# Shaping a minibinder against gamma-glutamylcyclotransferase

The binder covers two adjoining surfaces of gamma-glutamylcyclotransferase from Lachnospiraceae: a helical face rich in acidic side chains, and a set of strands bearing hydrophobic and basic ones. It has 67 residues, with its first helix against the helical face and its second across the strands. All structures and outcomes here are computed predictions, not laboratory measurements.

Target sequence: MNDFWKGLKLVRPEDSEVYCAAYGSNLDEARMKKRCPSAEVFGTSVIGGYRLLFKQSMTGAYATIEQDANCCVPVVIYRITAEDELKLDRFEGYPKYYYKRDFLLPVWGLNGRKKKLRRNCIAYILHEYRMLGEPSEEYFDLLDRGYERWSFEKDVLVKALEDSIGREAADLWLAEFYGEEDEHE

Starting binder: SRRRRWLRWLERRRRAAEAAENEDAFASDSDWEDEDGDGPPTAEEIRLYRRAHGLDPYRPGDRRLLR

Predicted structure:
């Protein structure tokens, strides 16, 4: 009896572990928890050989990543269930708008930046044929707050905007976004 | 506020640049634990982590530090 059921015991979707690398709105822990109720912060990492960009989707321009040998993208690693991955698939519009890619990443812990483990992590990526676009101020603010929360290098966001809308437009956009001038004339 | 986050970022970069000039020891490397047997992060992975997490303040072509 017990040996029979052990031989038939499969990992159930809600019991299996999935690691998700977040670089967009899911840097906001509350948003991630709403989409994936089982989500737990596992650590942080970096995806090397990729750059952050903003590309047009159905409802606006959103963060994505694309190969670039000279760049890297900081990420939060969430541990979720396979059931929550299905919810994310639906929420992201996989496979129509986003596809998934696996990254084998070293994961740093939050307690004094101790190194922990290496995990296979999925990330959702907009199909590369999508046009570059300008994010809304509200969306960019989510990322900016996330970068502050996780102590990520904000120049990644700045460069992503420059690469997505051009340097001149990005300079004006960022001046307005951060935009209080407290300079003596 | 957005402006305060921007100013804090500039200050963190300034402090990191001062720390790099003092050649601070590489933090926490001795505490690595590899529960899965895949080995510790490579030197390149550590370098990318530092860059992506604001621990590498000196980068060629960073125009914001020059303004």
């Amino acid at each position: 009896m017990n040996d029979f059921w052990k031989g038939l015991k499969l990992v159930r979707p809600e019991d299996s572990e999935v690691y998700c690398a977040a670089y967009g709105s899911n840097l906001d822990e509350a948003r991630m928890k709403k989409r994936c109720p089982s989500a737990e912060v596992f650590g942080t990492s970096v995806i090397g050989g990729y750059r952050l960009l903003f590309k047009q989707s159905m409802t606006g321009a959103y963060a994505t990543i694309e190969q670039d040998a000279n760049c890297c993208v900081p990420v939060v690693i969430y541990r979720i269930t396979a059931e929550d991955e299905l919810k994310l698939d639906r929420f992201e519009g996989y496979p129509k708008y986003y596809y998934k890619r696996d990254f084998l990443l070293p994961v740093w812990g939050l307690n004094g930046r101790k190194k922990k483990l290496r995990r296979n992590c999925i990330a959702y990526i907009l199909h590369e044929y999508r046009m570059l676009g300008e994010p809304s101020e509200e969306y960019f603010d989510l990322l900016d707050r996330g970068y502050e929360r996780w102590s990520f290098e904000k120049d990644v966001l700045v460069k992503a905007l420059e690469d997505s809308i051009g340097r001149e437009a990005a300079d004006l956009w960022l001046a307005e976004f951060y935009g209080e001038e407290d300079e003596h004339e | 506020s957005r402006r305060r986050r921007w100013l804090r970022w500039l200050e963190r970069r300034r402090r990191a640049a001062e720390a790099a000039e003092n050649e601070d020891a590489f933090a926490s490397d001795s505490d690595w634990e590899d529960e899965d047997g895949d080995g510790p992060p490579t030197a390149e992975e550590i370098r990318l982590y530092r860059r992506a997490h604001g621990l590498d303040p000196y980068r060629p072509g960073d125009r914001r530090l020059l303004r």

Each round mutates the current lead, the best design so far. Target residues are always marked as such, and all others belong to the binder.

## The tail and helix 1

Problem: Round 1 makes D62A, R63Y and L65F in the C-terminal tail. How does the design fare?

Solution: Predicted binding is improved, and all three mutations are kept. A62 removes a negative charge near target D155. Y63 gives up arginine's salt bridges to target E162 and D171, but escapes the like charge of target R167, hydrogen-bonds to target E153 and rests against target D155. Where L65 had no steady partner, F65 meets the hydrophobic side chains of target V158, L174 and Y178. This round cannot divide the credit.

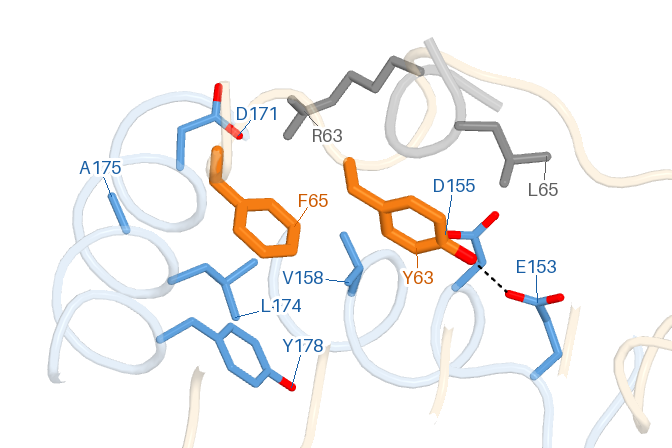
R63Y and L65F near target E153, D155, V158, L174 and Y178, with old side chains gray, new ones orange and target residues blue. Only one of the repeated predictions is pictured each time, with dashes for its possible hydrogen bonds; the text goes by what most predictions agree on, which may be fewer bonds.

Problem: In round 2, W6F puts a smaller aromatic ring in helix 1. What follows?

Solution: The variant scores above the current lead and replaces it. Both rings lie against target K154 and Y178, and R8 loses its salt bridge to target E148, so the contacts do not explain the gain.

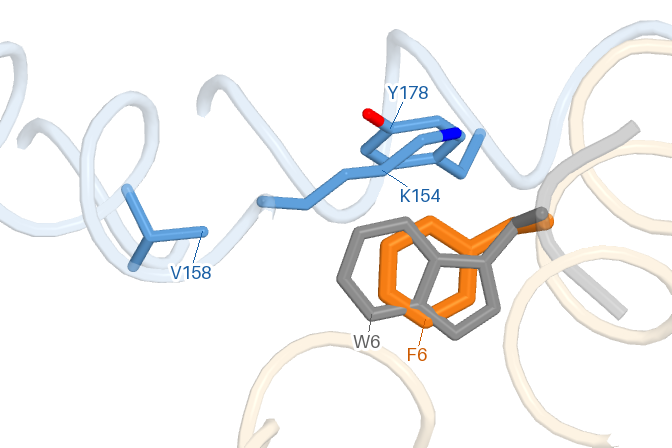
W6F beside target K154, V158 and Y178.

## Helix 2 and the target's strands

Problem: What does E45L, in helix 2, do in round 3?

Solution: Predicted binding is sharply reduced. E45 lies against target P106 and forms a salt bridge with target R118. Leucine cannot pair with that charge, and in a shifted pose it meets target T44 and W108, while L48 leaves target V46 and C72. The salt bridge may help hold the helix in place.

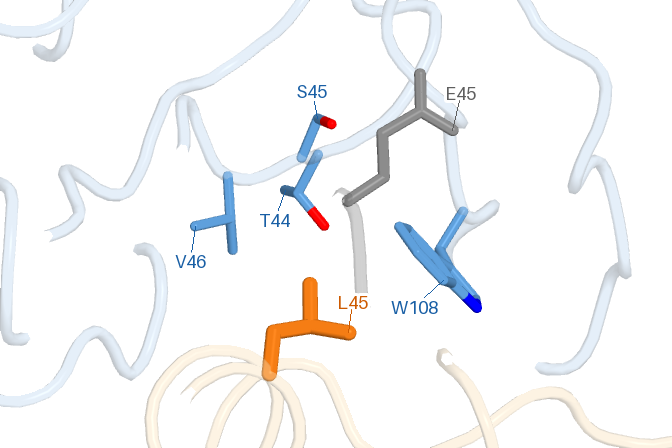
E45L with target T44, V46 and W108.

Problem: Round 4 tries E45Y. How does a large ring with a hydroxyl compare?

Solution: It scores far below the current lead. The pose shifts, and Y45 trades target P106 and R118 for target C72, E153 and V156, plus a hydrogen bond to target D155. These new partners apparently cannot make up for the old arrangement.

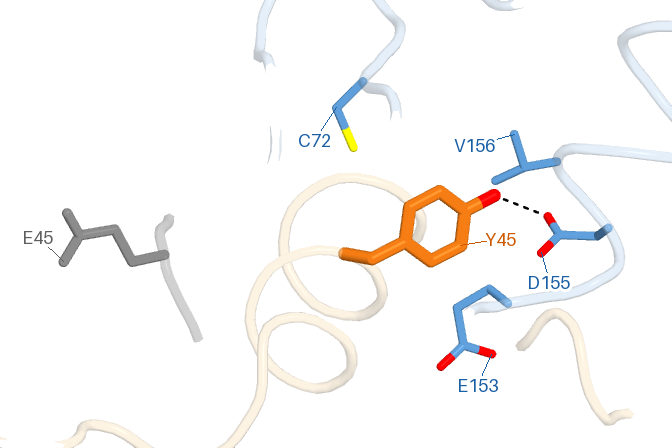
E45Y among target C72, E153, D155 and V156.

Problem: Round 5 combines S1A at the N-terminus, R3E in helix 1 and E45Q. What is the result?

Solution: Predicted binding is greatly reduced, and the binder cannot be placed reliably. S1 had only grazed target D182, and R3 target Y178 and G179. Glutamine keeps glutamate's shape without its charge, so the loss of the pairing with target R118 is a plausible cause, though the other mutations may contribute.

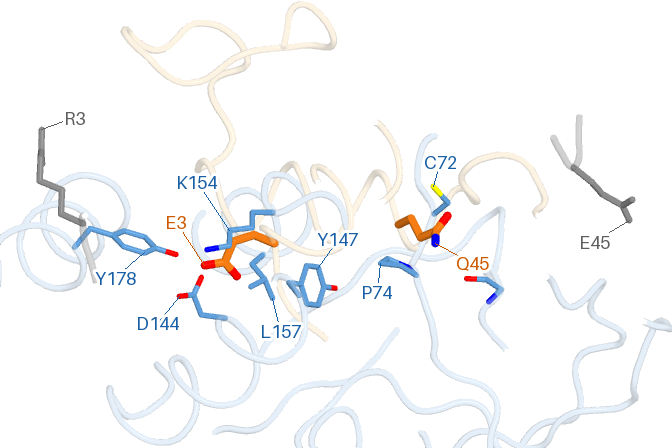
E45Q and R3E, overlaid on the earlier pose, with target S45, C72, P74, K154 and Y178.

## The loop between the helices

Problem: Round 6 introduces E33L in the long connecting loop. What changes?

Solution: Predicted binding is essentially unchanged, and the mutation is not kept. E33 only brushes target K115, and leucine finds no lasting partner.

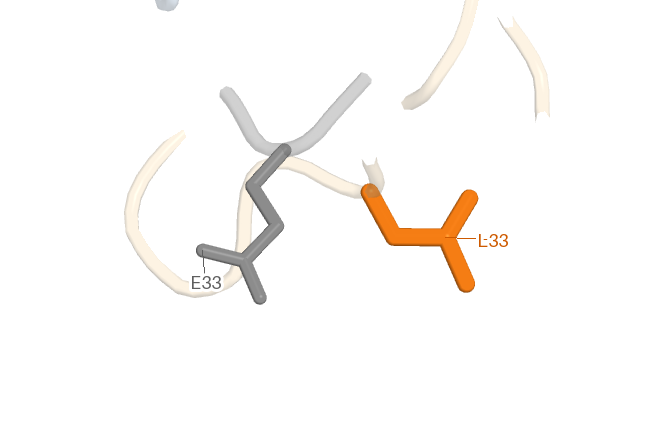
E33L, with no target residue close enough to draw.

Problem: How does A27L, in the same loop, perform in round 7?

Solution: It scores about level with the current lead, which stays. Neither side chain touches the target steadily, so the added bulk probably has nothing to rest against.

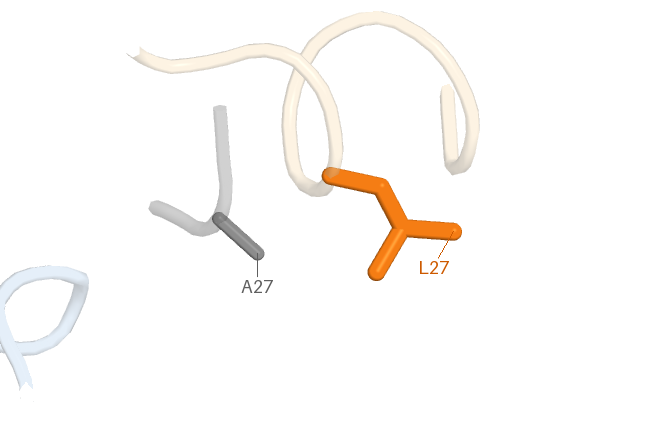
A27L, with no target residue near enough to show.

## The tail on the helical face

Problem: Round 8 returns a tail position to its starting residue with Y63R. What happens?

Solution: Predicted binding is reduced. Y63 hydrogen-bonds to target E153 and the backbone of target D155, and lies against target D155 and V158. Arginine holds no steady contact here. This single mutation shows that tyrosine contributes in the current lead.

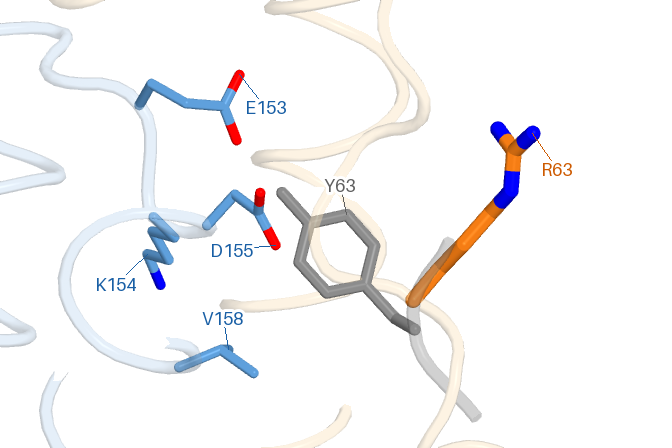
Y63R beside target E153, K154, D155 and V158.

Problem: Y63S, in round 9, offers a hydroxyl on a short side chain. Where does it rank?

Solution: The design scores below the current lead. Serine keeps none of tyrosine's contacts, and F65 loses touch with target Y178. The ring likely supplies both packing surface and the reach needed for hydrogen bonding.

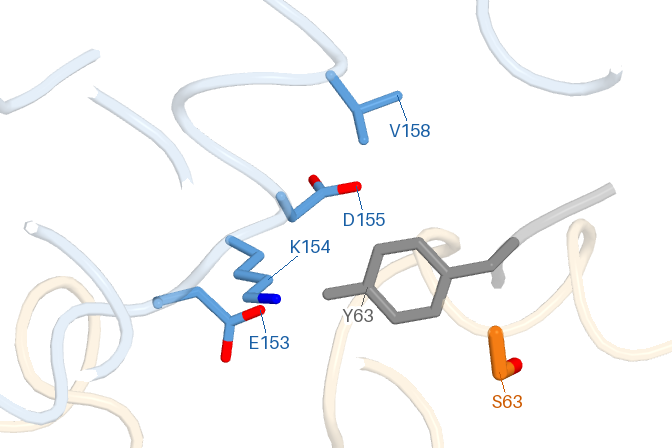
Y63S beside target E153, K154, D155 and V158.

## The approach to helix 2

Problem: Round 10 adds a side chain to the connecting loop with G39H. What is the effect?

Solution: Predicted binding stays about the same, so glycine remains. G39 skims target K115 and R118, whereas histidine leans on target R118 and hydrogen-bonds to it. Meanwhile R2 loses its hydrogen bond to the backbone of target F177, which may offset the gain.

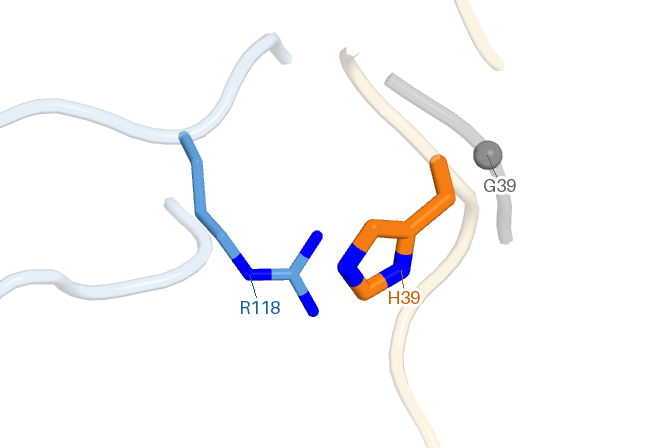
G39H next to target R118.

## Both helices and their flanking loops

Problem: Round 11 brings together W9R in helix 1, A25L in the loop and A52L in helix 2. How do they fare?

Solution: The variant scores far below the current lead, with no dependable pose. W9 had lain against target E148, E153 and K154 and hydrogen-bonded to the backbone of target F152. A52 had fitted against target V46 and P74, its backbone bonded to that of target E153, while A25 had no steady contact. Losing the ring or crowding the alanine site could each be responsible.

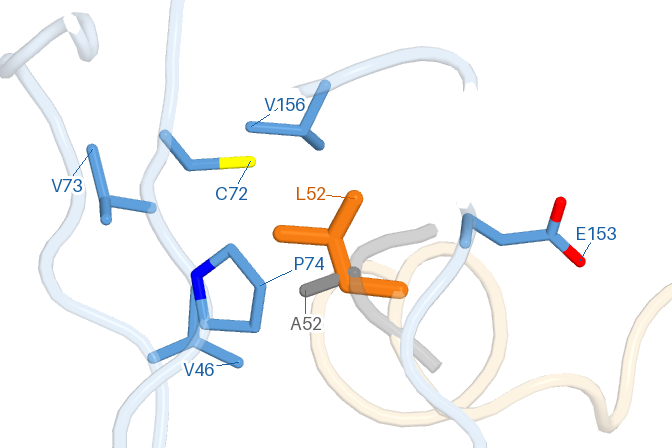
A52L among target V46, C72, P74 and E153.

Problem: What comes of round 12, with F6L in helix 1, D36P in the loop and Y63F in the tail?

Solution: Predicted binding is strongly reduced, and the pose moves. L6 still meets target K154 and Y178, but P36 loses aspartate's contact with target L117. F63, lacking the hydroxyl, loses the hydrogen bonds to target E153 and D155 and rests on target K154. That fits the other mutations of Y63, but no single cause is isolated.

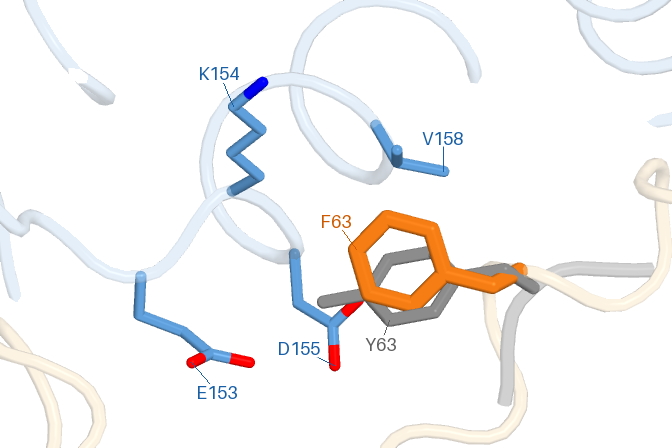
Y63F near target E153, K154, D155 and V158.

Problem: Round 13 makes F6R alone. How does the design respond?

Solution: It falls far below the current lead. Arginine keeps the contact with target Y178 but loses target K154, while W9 and Y63 lose their hydrogen bonds nearby. A positive charge probably suits the neighborhood of a lysine poorly, whereas a ring can lie along its hydrocarbon stem.

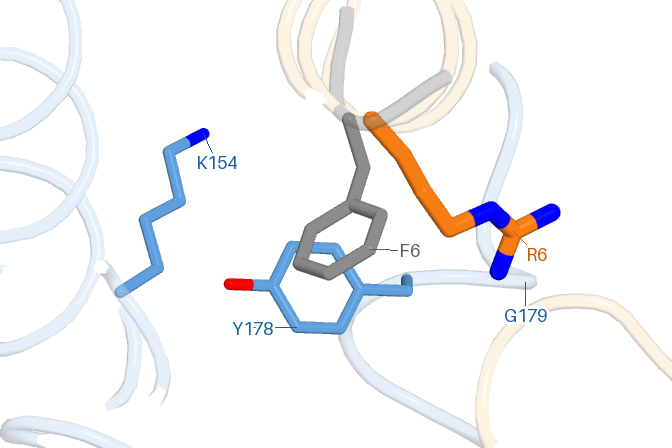
F6R with target K154, Y178 and G179.

Problem: In round 14, helix 2 receives E45H. What is the outcome?

Solution: Predicted binding is much reduced, and no reliable placement emerges. Histidine can form hydrogen bonds, but like leucine, tyrosine and glutamine it offers target R118 no negative charge, which is the likely common cause.

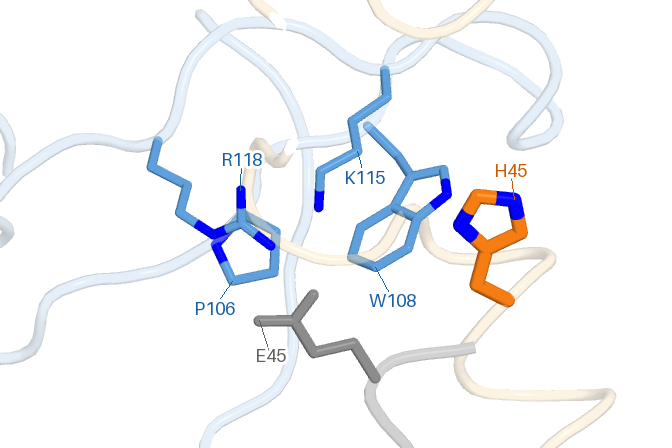
E45H, overlaid on the earlier pose, with target P106, W108, K115 and R118.

## The loop after helix 2

Problem: Round 15 makes Y58L, in the loop leading into the tail. How does it compare?

Solution: Predicted binding is improved, and this becomes the current lead. Y58 had no steady contact, and leucine only grazes target E153. Elsewhere D38 gains contact with target L117, L48 with target G48, and H53 with target S151. The benefit may be indirect, since leucine's own contacts do not explain it.

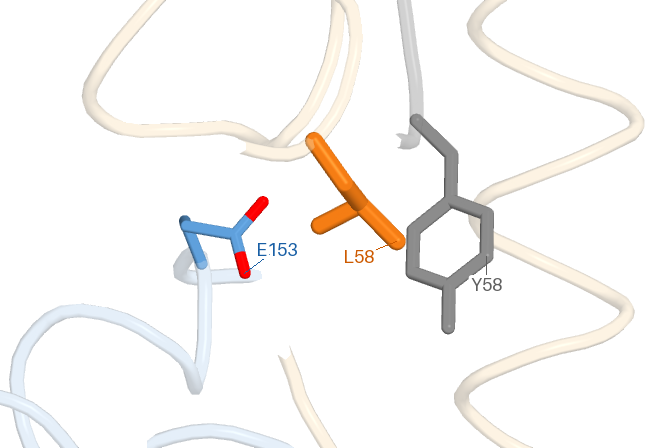
Y58L near target E153.

Problem: With L58 in place, round 16 tries Y63R. What does it do in this setting?

Solution: It scores below the current lead. Tyrosine's hydrogen bonds and its packing against target K154, D155 and V158 disappear, and arginine again finds no stable partner. W9 also loses contact with target E148.

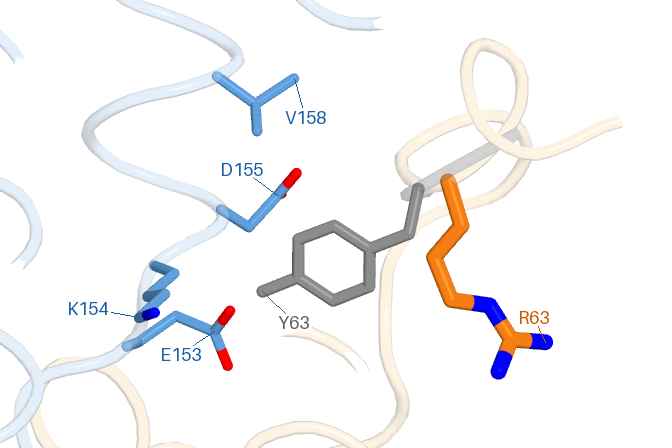
Y63R with target E153, K154, D155 and V158.

## The start of helix 1 and the connecting loop

Problem: Round 17 joins R2I in helix 1 with the loop mutations A25Q and T42A. What results?

Solution: Predicted binding is severely reduced, and the pose becomes uncertain. R2 had formed salt bridges with target E137 and D141 and lain against target F177 and Y178. A25 had no steady contact and T42 only brushed target R118, so R2I is the likeliest cause, though it is not tested alone.

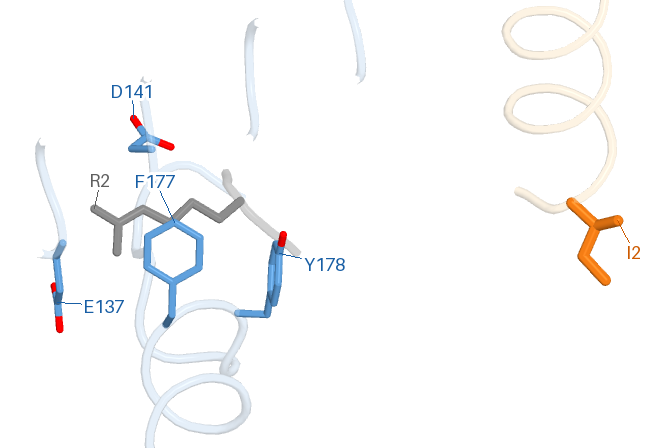
R2I, overlaid on the earlier pose, with target E137, D141, F177 and Y178.

## The whole interface

The best design comes from round 15 and carries W6F, Y58L, D62A, R63Y and L65F. It scores far above the start, and its interface is predicted with confidence.

Final binder: SRRRRFLRWLERRRRAAEAAENEDAFASDSDWEDEDGDGPPTAEEIRLYRRAHGLDPLRPGAYRFLR

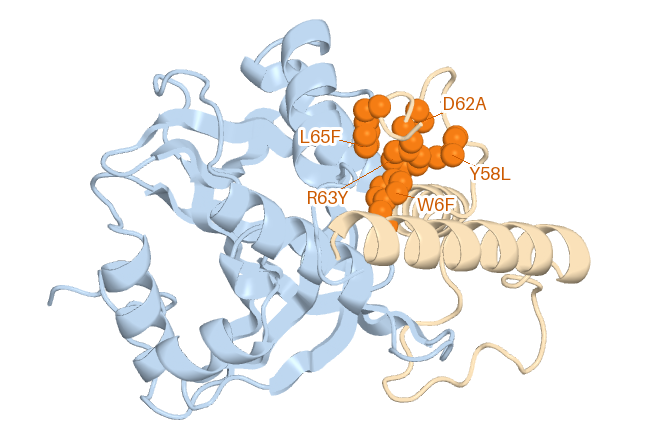
The final complex, with the target pale blue, the binder pale orange and side chains that differ from the start as orange spheres.

The predictions most clearly favor three binder residues: glutamate at 45 to pair with target R118, tyrosine at 63 to combine packing with hydrogen bonds to target E153 and D155, and phenylalanine at 6 against target K154 and Y178. They also prefer leucine to tyrosine at 58.

Evidence from combined mutations is less direct. It supports arginine at 2 beside target E137 and D141, tryptophan at 9, a small side chain at 52, an uncharged one at 62, and phenylalanine at 65 on the hydrophobic patch around target V158, L174 and Y178.

The predictions disfavor removing the negative charge at 45, placing arginine at 6, or exchanging tyrosine at 63 for arginine or serine. The substitutions tried at loop positions 27, 33 and 39 bring no clear predicted gain.